Engineer: The target is an autotransporter domain-containing protein from an uncultured Gammaproteobacteria bacterium: MQKGKFDLSPYARYDISHIKMKATDTLTNSESSTDEALAIGADFNYISDYKGGELTRFVNLEYKSDIRRDGTDYISKNAEQEVTMKLGMDYQVKDTSISVNYERVQATNNKAHSNGIEGSLRWKF

The starting binder is a nanobody: EVQLVESGGGVVQPGGSLRLSCVASRIHFGLNIMAWYRQTPGNQRDWLATITRSGGTNYADSVKGRFTVSRDNAKNTVYLQMNSLRPEDTALYYCRDKFHSYWGQGTLVTVSS

Where do they meet?

Analyst: Mostly across the target's strands. The binder's CDR1 lies near target Arg13 and Asp43, CDR2 around target Lys5, Asp7 and Ser9, and CDR3 over target Glu54, Phe58, Lys86 and Asp90. Numbering is sequential along each chain, without an antibody scheme. All structures and binding effects here are computed, not measured.

Engineer: The first step changes the binder by Thr52Ser, Asn58Pro and Ser101Ile. What happens?

Analyst: The combination is predicted to impair binding. The original side chains hydrogen-bond to target Asp7, Glu54, Ser99 and Ser120. Proline and isoleucine lack polar side chains, but the variant cannot be placed reliably, so the cause is uncertain.

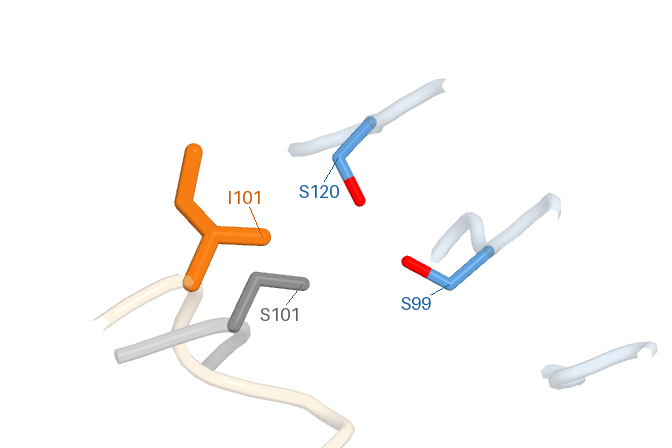
Ser101Ile overlaid on the parent pose near target Ser99 and Ser120, with the old side chain gray, the new orange and target residues blue. Each close-up shows one of several predicted models, with close polar atoms joined by dashes; only those that persist from model to model count as bonds in the text.

Engineer: What about His100Tyr?

Analyst: It is predicted to improve binding. In CDR3, histidine only grazes target Glu118, while tyrosine also brushes target Lys86, Asn101 and Glu103. Its longer reach may suit this polar patch, though a new hydrogen bond from binder Arg96 to target Gln92 could contribute. This becomes the parent sequence, the baseline for further mutations.

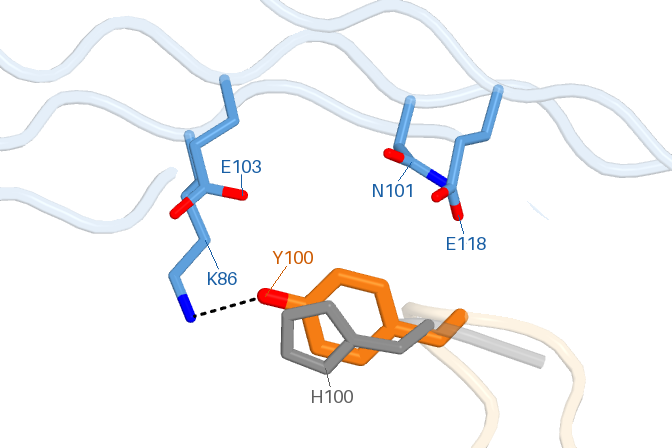
His100Tyr beside target Lys86, Asn101, Glu103 and Glu118.

Engineer: And Ser54Gly with Gly56Thr, in CDR2?

Analyst: Predicted binding improves greatly, and both join the parent sequence. Gly54 gives up serine's side-chain hydrogen bonds but keeps the backbone bond to target Ser9. Where Gly56 hardly reaches the surface, threonine rests against target Lys5 and Asp7 and hydrogen-bonds to the latter. The pair may put a hydroxyl in a better place, though neither mutation can be credited alone.

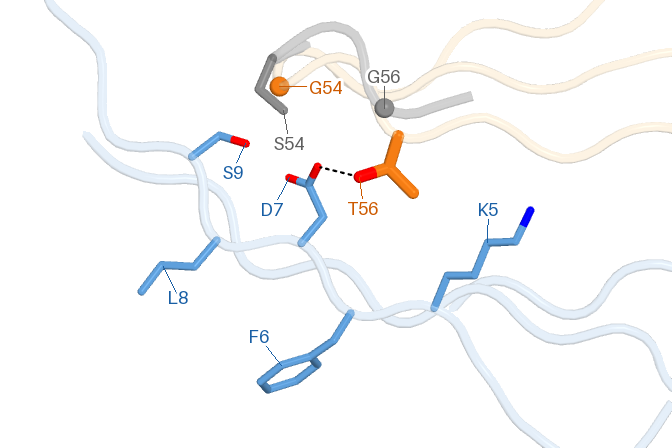
Ser54Gly and Gly56Thr along target Lys5 through Ser9.

Engineer: How do His28Asn, Lys98His and Ser101Asn fare?

Analyst: Predicted binding is essentially unchanged. Asn28 loses a backbone bond to target Arg13. His98 trades salt bridges with target Glu54 and Asp90 for hydrogen bonds to target Thr56 and Asn101, and binder Asn101 bonds to target Ser99. Gains may offset losses, and the parent sequence stays.

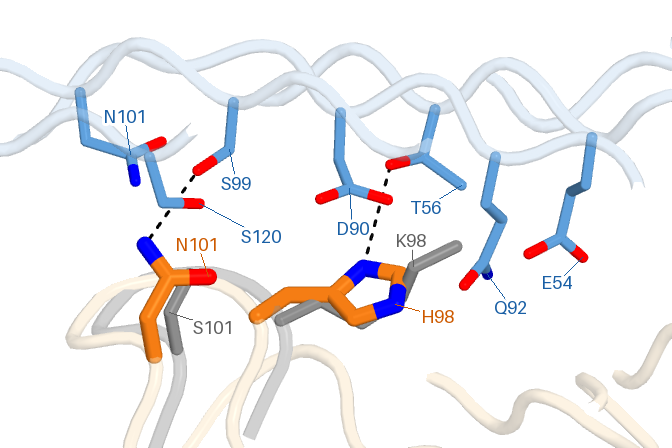
Lys98His and Ser101Asn near target Glu54, Thr56, Asp90 and Ser99.

Engineer: What of Ile27Glu, Arg96Gly and Lys98Thr?

Analyst: They are predicted to impair binding severely. In the parent sequence, Ile27 is peripheral, while Arg96 and Lys98 pair with target Asp90. Stripping positive charge from this acidic patch is a plausible cause, but no dependable pose emerges to confirm it.

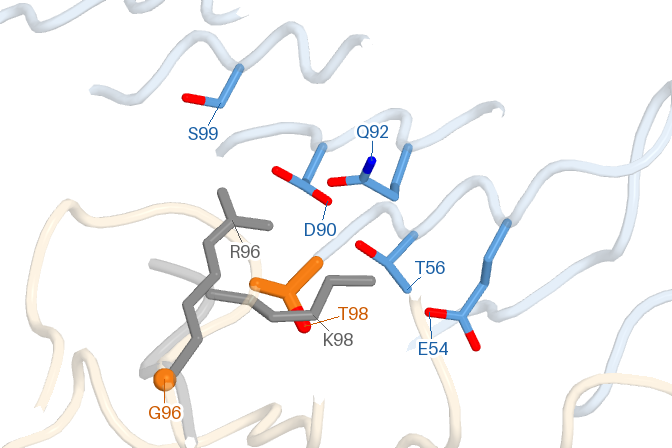
Arg96Gly and Lys98Thr overlaid on the parent pose near target Glu54 and Asp90.

Engineer: And Thr52Ile alone?

Analyst: Modelled binding falls sharply. Isoleucine keeps threonine's packing against target Asp7, Asn45 and Ile47 but loses the hydrogen bond to that aspartate. Covering a carboxylate without offering a polar partner is probably costly.

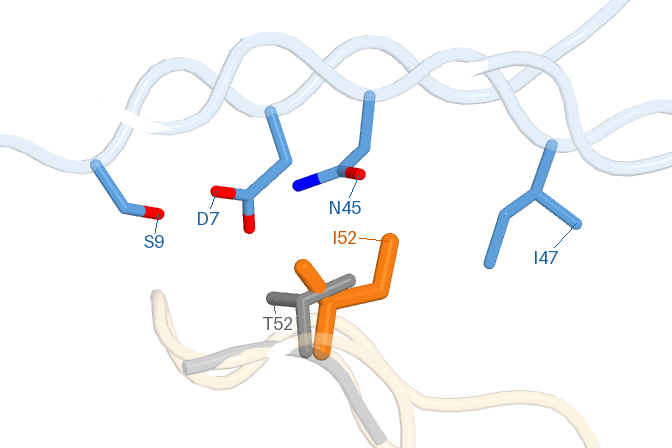
Thr52Ile among target Asp7, Ser9, Asn45 and Ile47.

Engineer: What follows from Thr56Gly, Lys98Glu and Tyr100His?

Analyst: A large predicted loss of binding, with no trustworthy pose. The reversions remove threonine's bond to target Asp7 and the tyrosine that now bonds to target Lys86 and Glu103. Glu98 would also face the like charges of target Glu54 and Asp90. Any of these could contribute.

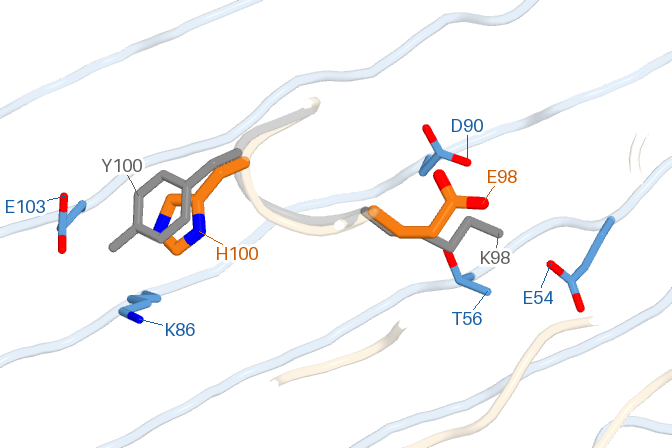
Lys98Glu and Tyr100His overlaid on the parent pose near target Glu54, Lys86, Asp90 and Glu103.

Engineer: How about Thr56Asn, Lys98Tyr and Phe99Trp?

Analyst: This step is predicted to impair binding heavily. It removes Lys98's charge, replaces the threonine at target Asp7 and enlarges the ring lying on target Phe58 and Lys86. Crowding is possible, but the placement is too uncertain to tell.

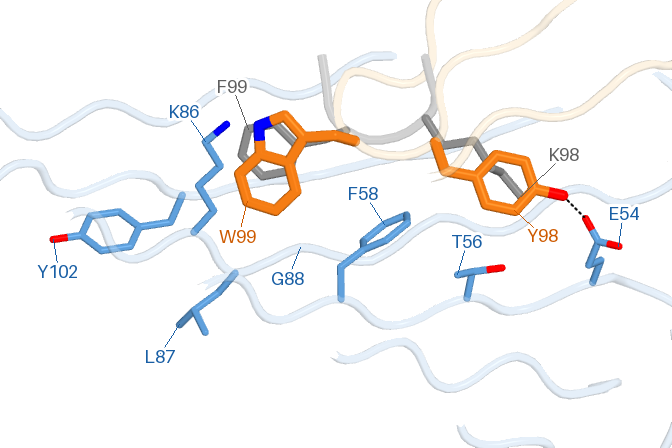
Lys98Tyr and Phe99Trp near target Glu54, Phe58 and Lys86.

Engineer: Thr50Tyr with Ser101Thr?

Analyst: Binding is expected to weaken. Tyr50 keeps threonine's hydrogen bond to target Glu54 and adds packing on target Ile47, while Thr101 settles against target Ser120. However, the binder shifts, and its framework loses packing on target Gln92 and Asp95 while gaining other contacts. The bulky ring may force that move.

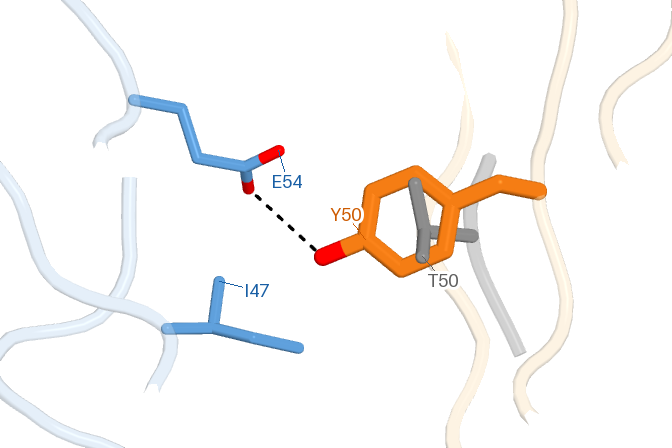
Thr50Tyr beside target Ile47 and Glu54.

Engineer: What do Thr56His and Asn58Tyr do?

Analyst: They are predicted to impair binding greatly. His56 still bonds to target Asp7 but leaves target Lys5. Tyr58 reaches that lysine, yet loses asparagine's hydrogen bonds to target Asp49 and Glu54. Compact polar groups seem to suit this stretch better than rings.

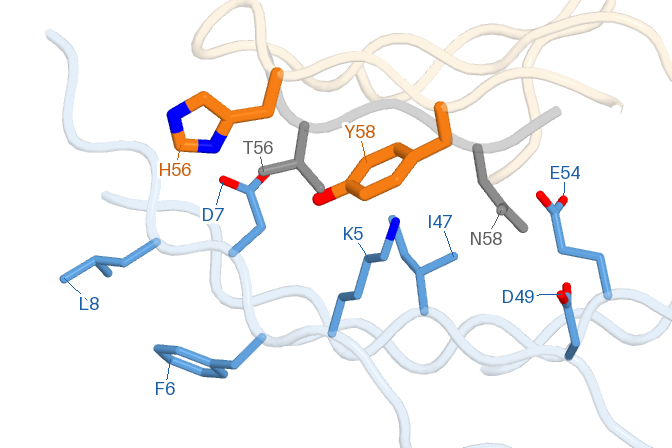
Thr56His and Asn58Tyr near target Lys5, Asp7, Asp49 and Glu54.

Engineer: And Arg96Lys, Phe99Pro and Tyr100Lys, all in CDR3?

Analyst: Predicted binding holds about level. Lys96 loses the salt bridge to target Asp90, while Pro99 preserves contact with target Phe58 and the backbone bond to target Asn101. Lys100 exchanges tyrosine's hydrogen bonds for a salt bridge with target Glu118, perhaps compensating. None is kept.

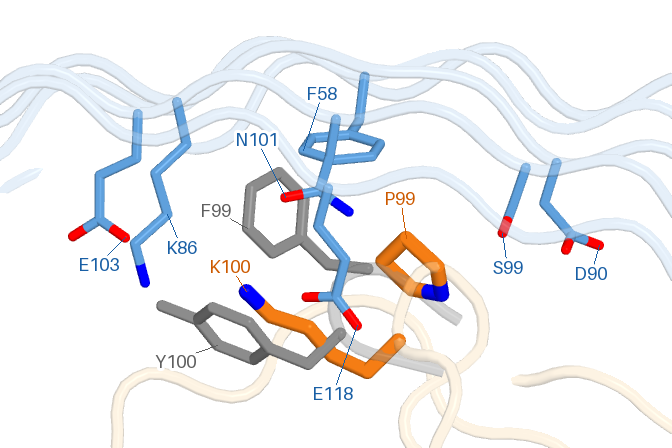
Phe99Pro and Tyr100Lys near target Phe58, Asn101 and Glu118.

Engineer: What about Asn58Lys?

Analyst: It is predicted to impair binding. Lysine forms a salt bridge with target Asp49 but gives up the bond to target Glu54 and packing on target Ile47. Asparagine's fit between the acids apparently matters more than opposite charge.

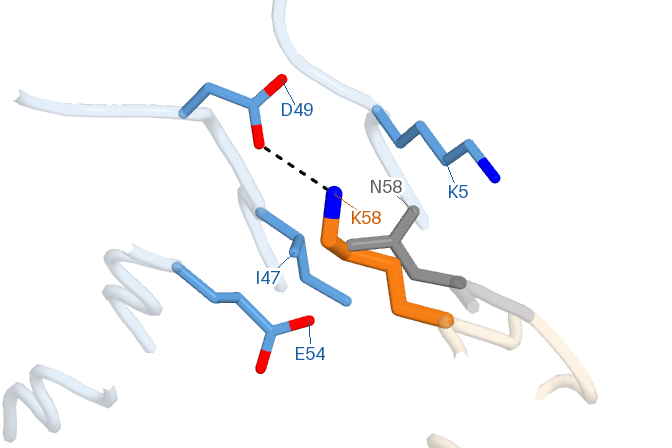
Asn58Lys among target Lys5, Ile47, Asp49 and Glu54.

Engineer: Suppose Thr52Ile comes with Arg53Lys?

Analyst: Predicted binding drops steeply. Lys53 keeps arginine's salt bridge to target Asp43 but leaves target Tyr11, and Ile52 again lacks the bond to target Asp7. Since Thr52Ile alone does similar harm, little can be concluded about lysine.

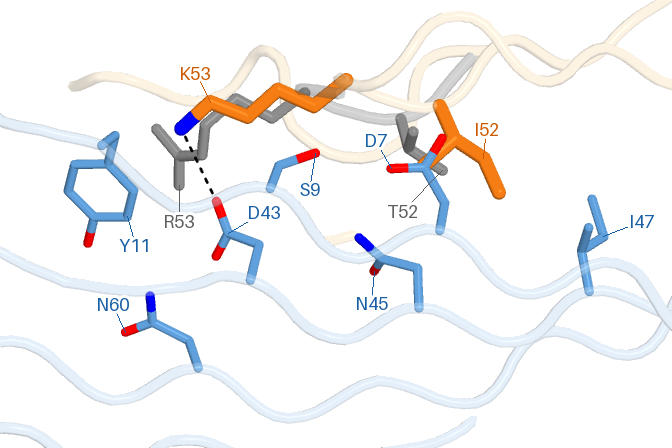
Thr52Ile and Arg53Lys near target Asp7, Tyr11 and Asp43.

Engineer: And Ile27Val, Thr52Ser and Gly55Asp?

Analyst: Modelled binding scarcely moves, so the parent sequence stands. Positions 27 and 55 go from marginal contact to nothing steady. Ser52 sheds threonine's packing but retains the bond to target Asp7, supporting the idea that the hydroxyl is what counts.

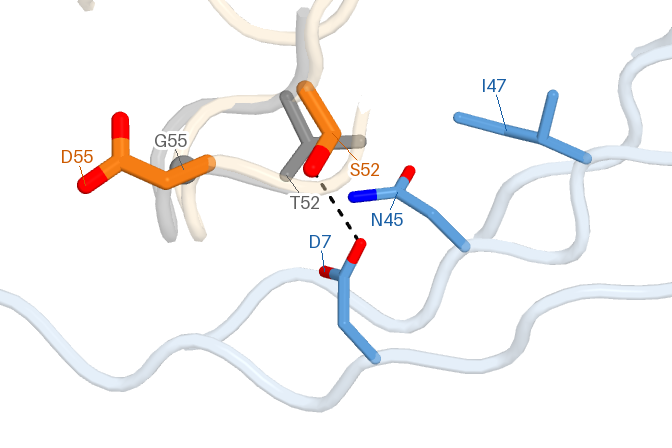
Thr52Ser and Gly55Asp with target Asp7, Asn45 and Ile47.

Engineer: How do Gly30Val, Asn32Tyr and Arg96Tyr compare?

Analyst: They leave predicted binding much the same and are not adopted. Val30 gains packing on target Arg13, and Tyr32 moves from target Asp43 to target Phe58 and Lys86. That may balance the lost salt bridge to target Asp90 and lost backbone bonds to target Arg13 and Ser9.

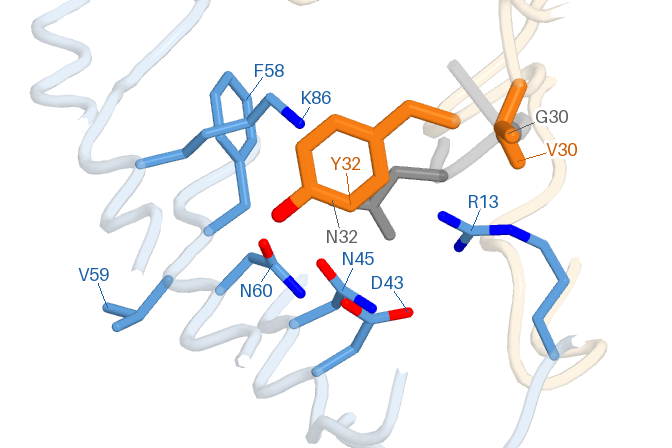
Gly30Val and Asn32Tyr near target Arg13, Asp43, Phe58 and Lys86.

Engineer: His28Tyr with Arg53Pro?

Analyst: No clear change in binding is predicted, and neither is retained. Tyr28 lets go of target Arg13 and Asp15, while Pro53 touches target Asp43 without arginine's salt bridge. A new bond from binder Asn32 to target Lys86 may help compensate.

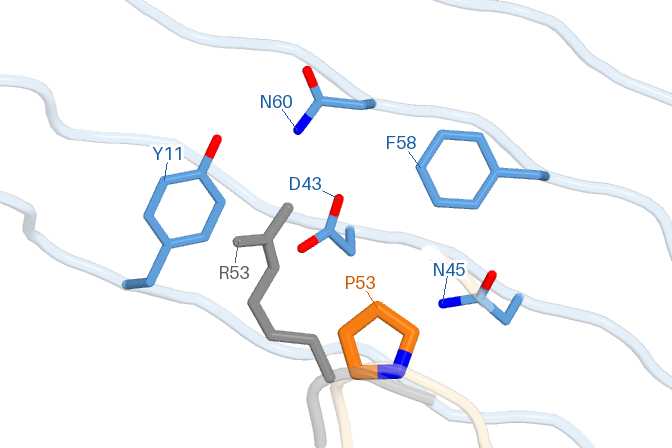
Arg53Pro near target Tyr11 and Asp43.

Engineer: What does Phe29Tyr do?

Analyst: It is about neutral for predicted binding and is not kept. This CDR1 phenylalanine only skims target Arg13 and Lys86, and tyrosine finds no lasting partner for its hydroxyl.

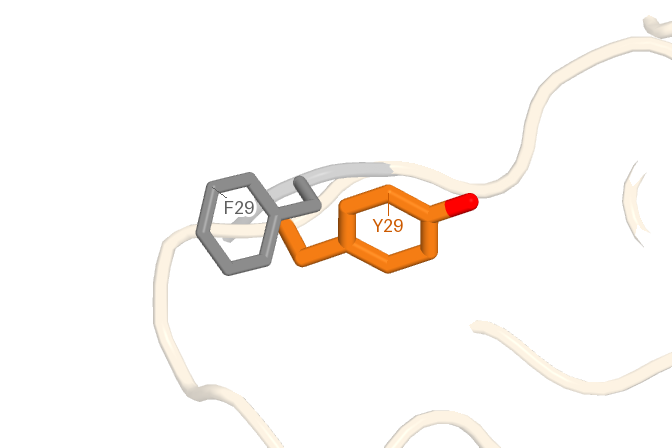
Phe29Tyr, with no target residue close enough to draw.

Engineer: And His28Gly, Asn32Ser and Ile33Leu, in CDR1?

Analyst: Together they are predicted to improve binding, and all enter the parent sequence. Gly28 keeps the backbone bond to target Arg13 without a side chain. Ser32 turns packing on target Asp43 into a hydrogen bond, and Leu33 stays on target Phe58 while leaving target Asn45. A trimmer loop may seat better, but the individual effects are unresolved.

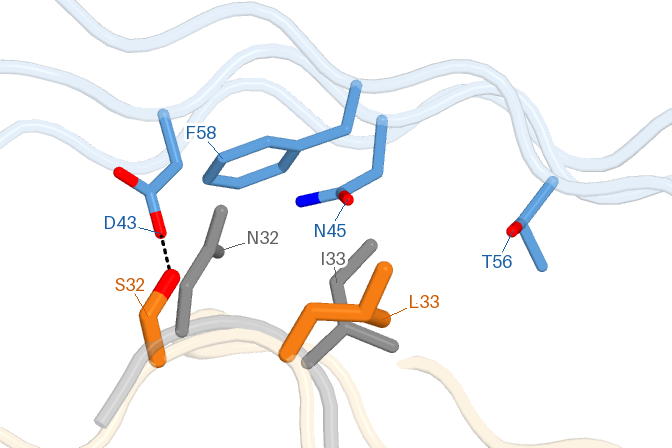
Asn32Ser and Ile33Leu near target Asp43, Asn45 and Phe58.

Engineer: What about Gly54Lys?

Analyst: Binding is predicted to suffer. Lysine keeps the backbone bond to target Ser9 and adds packing there, but binder Ser32 and Tyr37 lose their bonds to target Asp43 and Gln92. Accommodating the long side chain may disturb the wider interface.

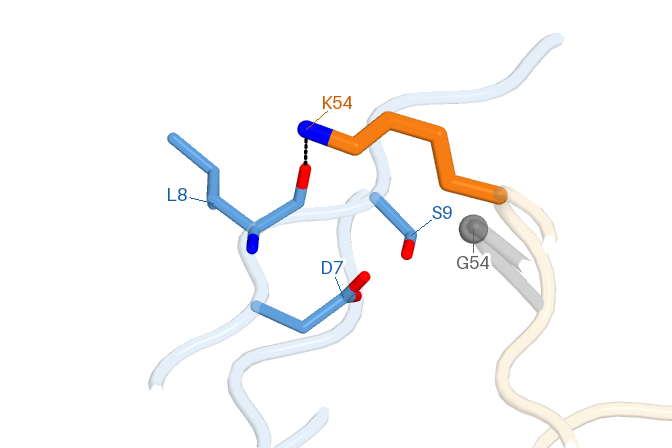
Gly54Lys beside target Asp7, Leu8 and Ser9.

Engineer: Which design comes out best?

Analyst: The one carrying His28Gly, Asn32Ser, Ile33Leu, Ser54Gly, Gly56Thr and His100Tyr: EVQLVESGGGVVQPGGSLRLSCVASRIGFGLSLMAWYRQTPGNQRDWLATITRGGTTNYADSVKGRFTVSRDNAKNTVYLQMNSLRPEDTALYYCRDKFYSYWGQGTLVTVSS

It is predicted to bind far better than the start, with a confidently modelled interface.

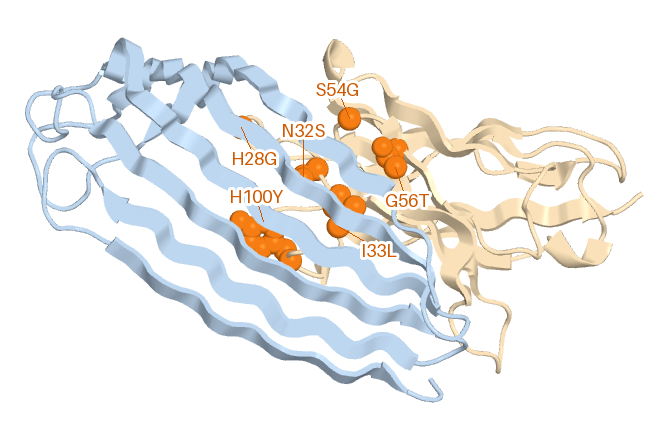
The final complex, with the target pale blue, the binder pale orange and side chains that differ from the start as orange spheres.

Engineer: So what does this target want from a binder?

Analyst: The predictions favor compact hydrogen-bonding residues in CDR2: a hydroxyl at 52 for target Asp7, Gly54 paired with Thr56 along the same strand, and Asn58 between target Asp49 and Glu54. In CDR3 they favor Tyr100 at target Lys86 and Glu103, and a residue at 99 that covers target Phe58 while keeping its backbone bond. Arg96 and Lys98 complement target Asp90, though each is replaceable in some combinations. In CDR1, Gly28, Ser32 and Leu33 are favored as a set.

They argue against isoleucine at 52 and lysine at 54 or 58. More tentatively, because those steps mix mutations, they disfavor rings at 50, 56 or 58 and glutamate, threonine or tyrosine at 98.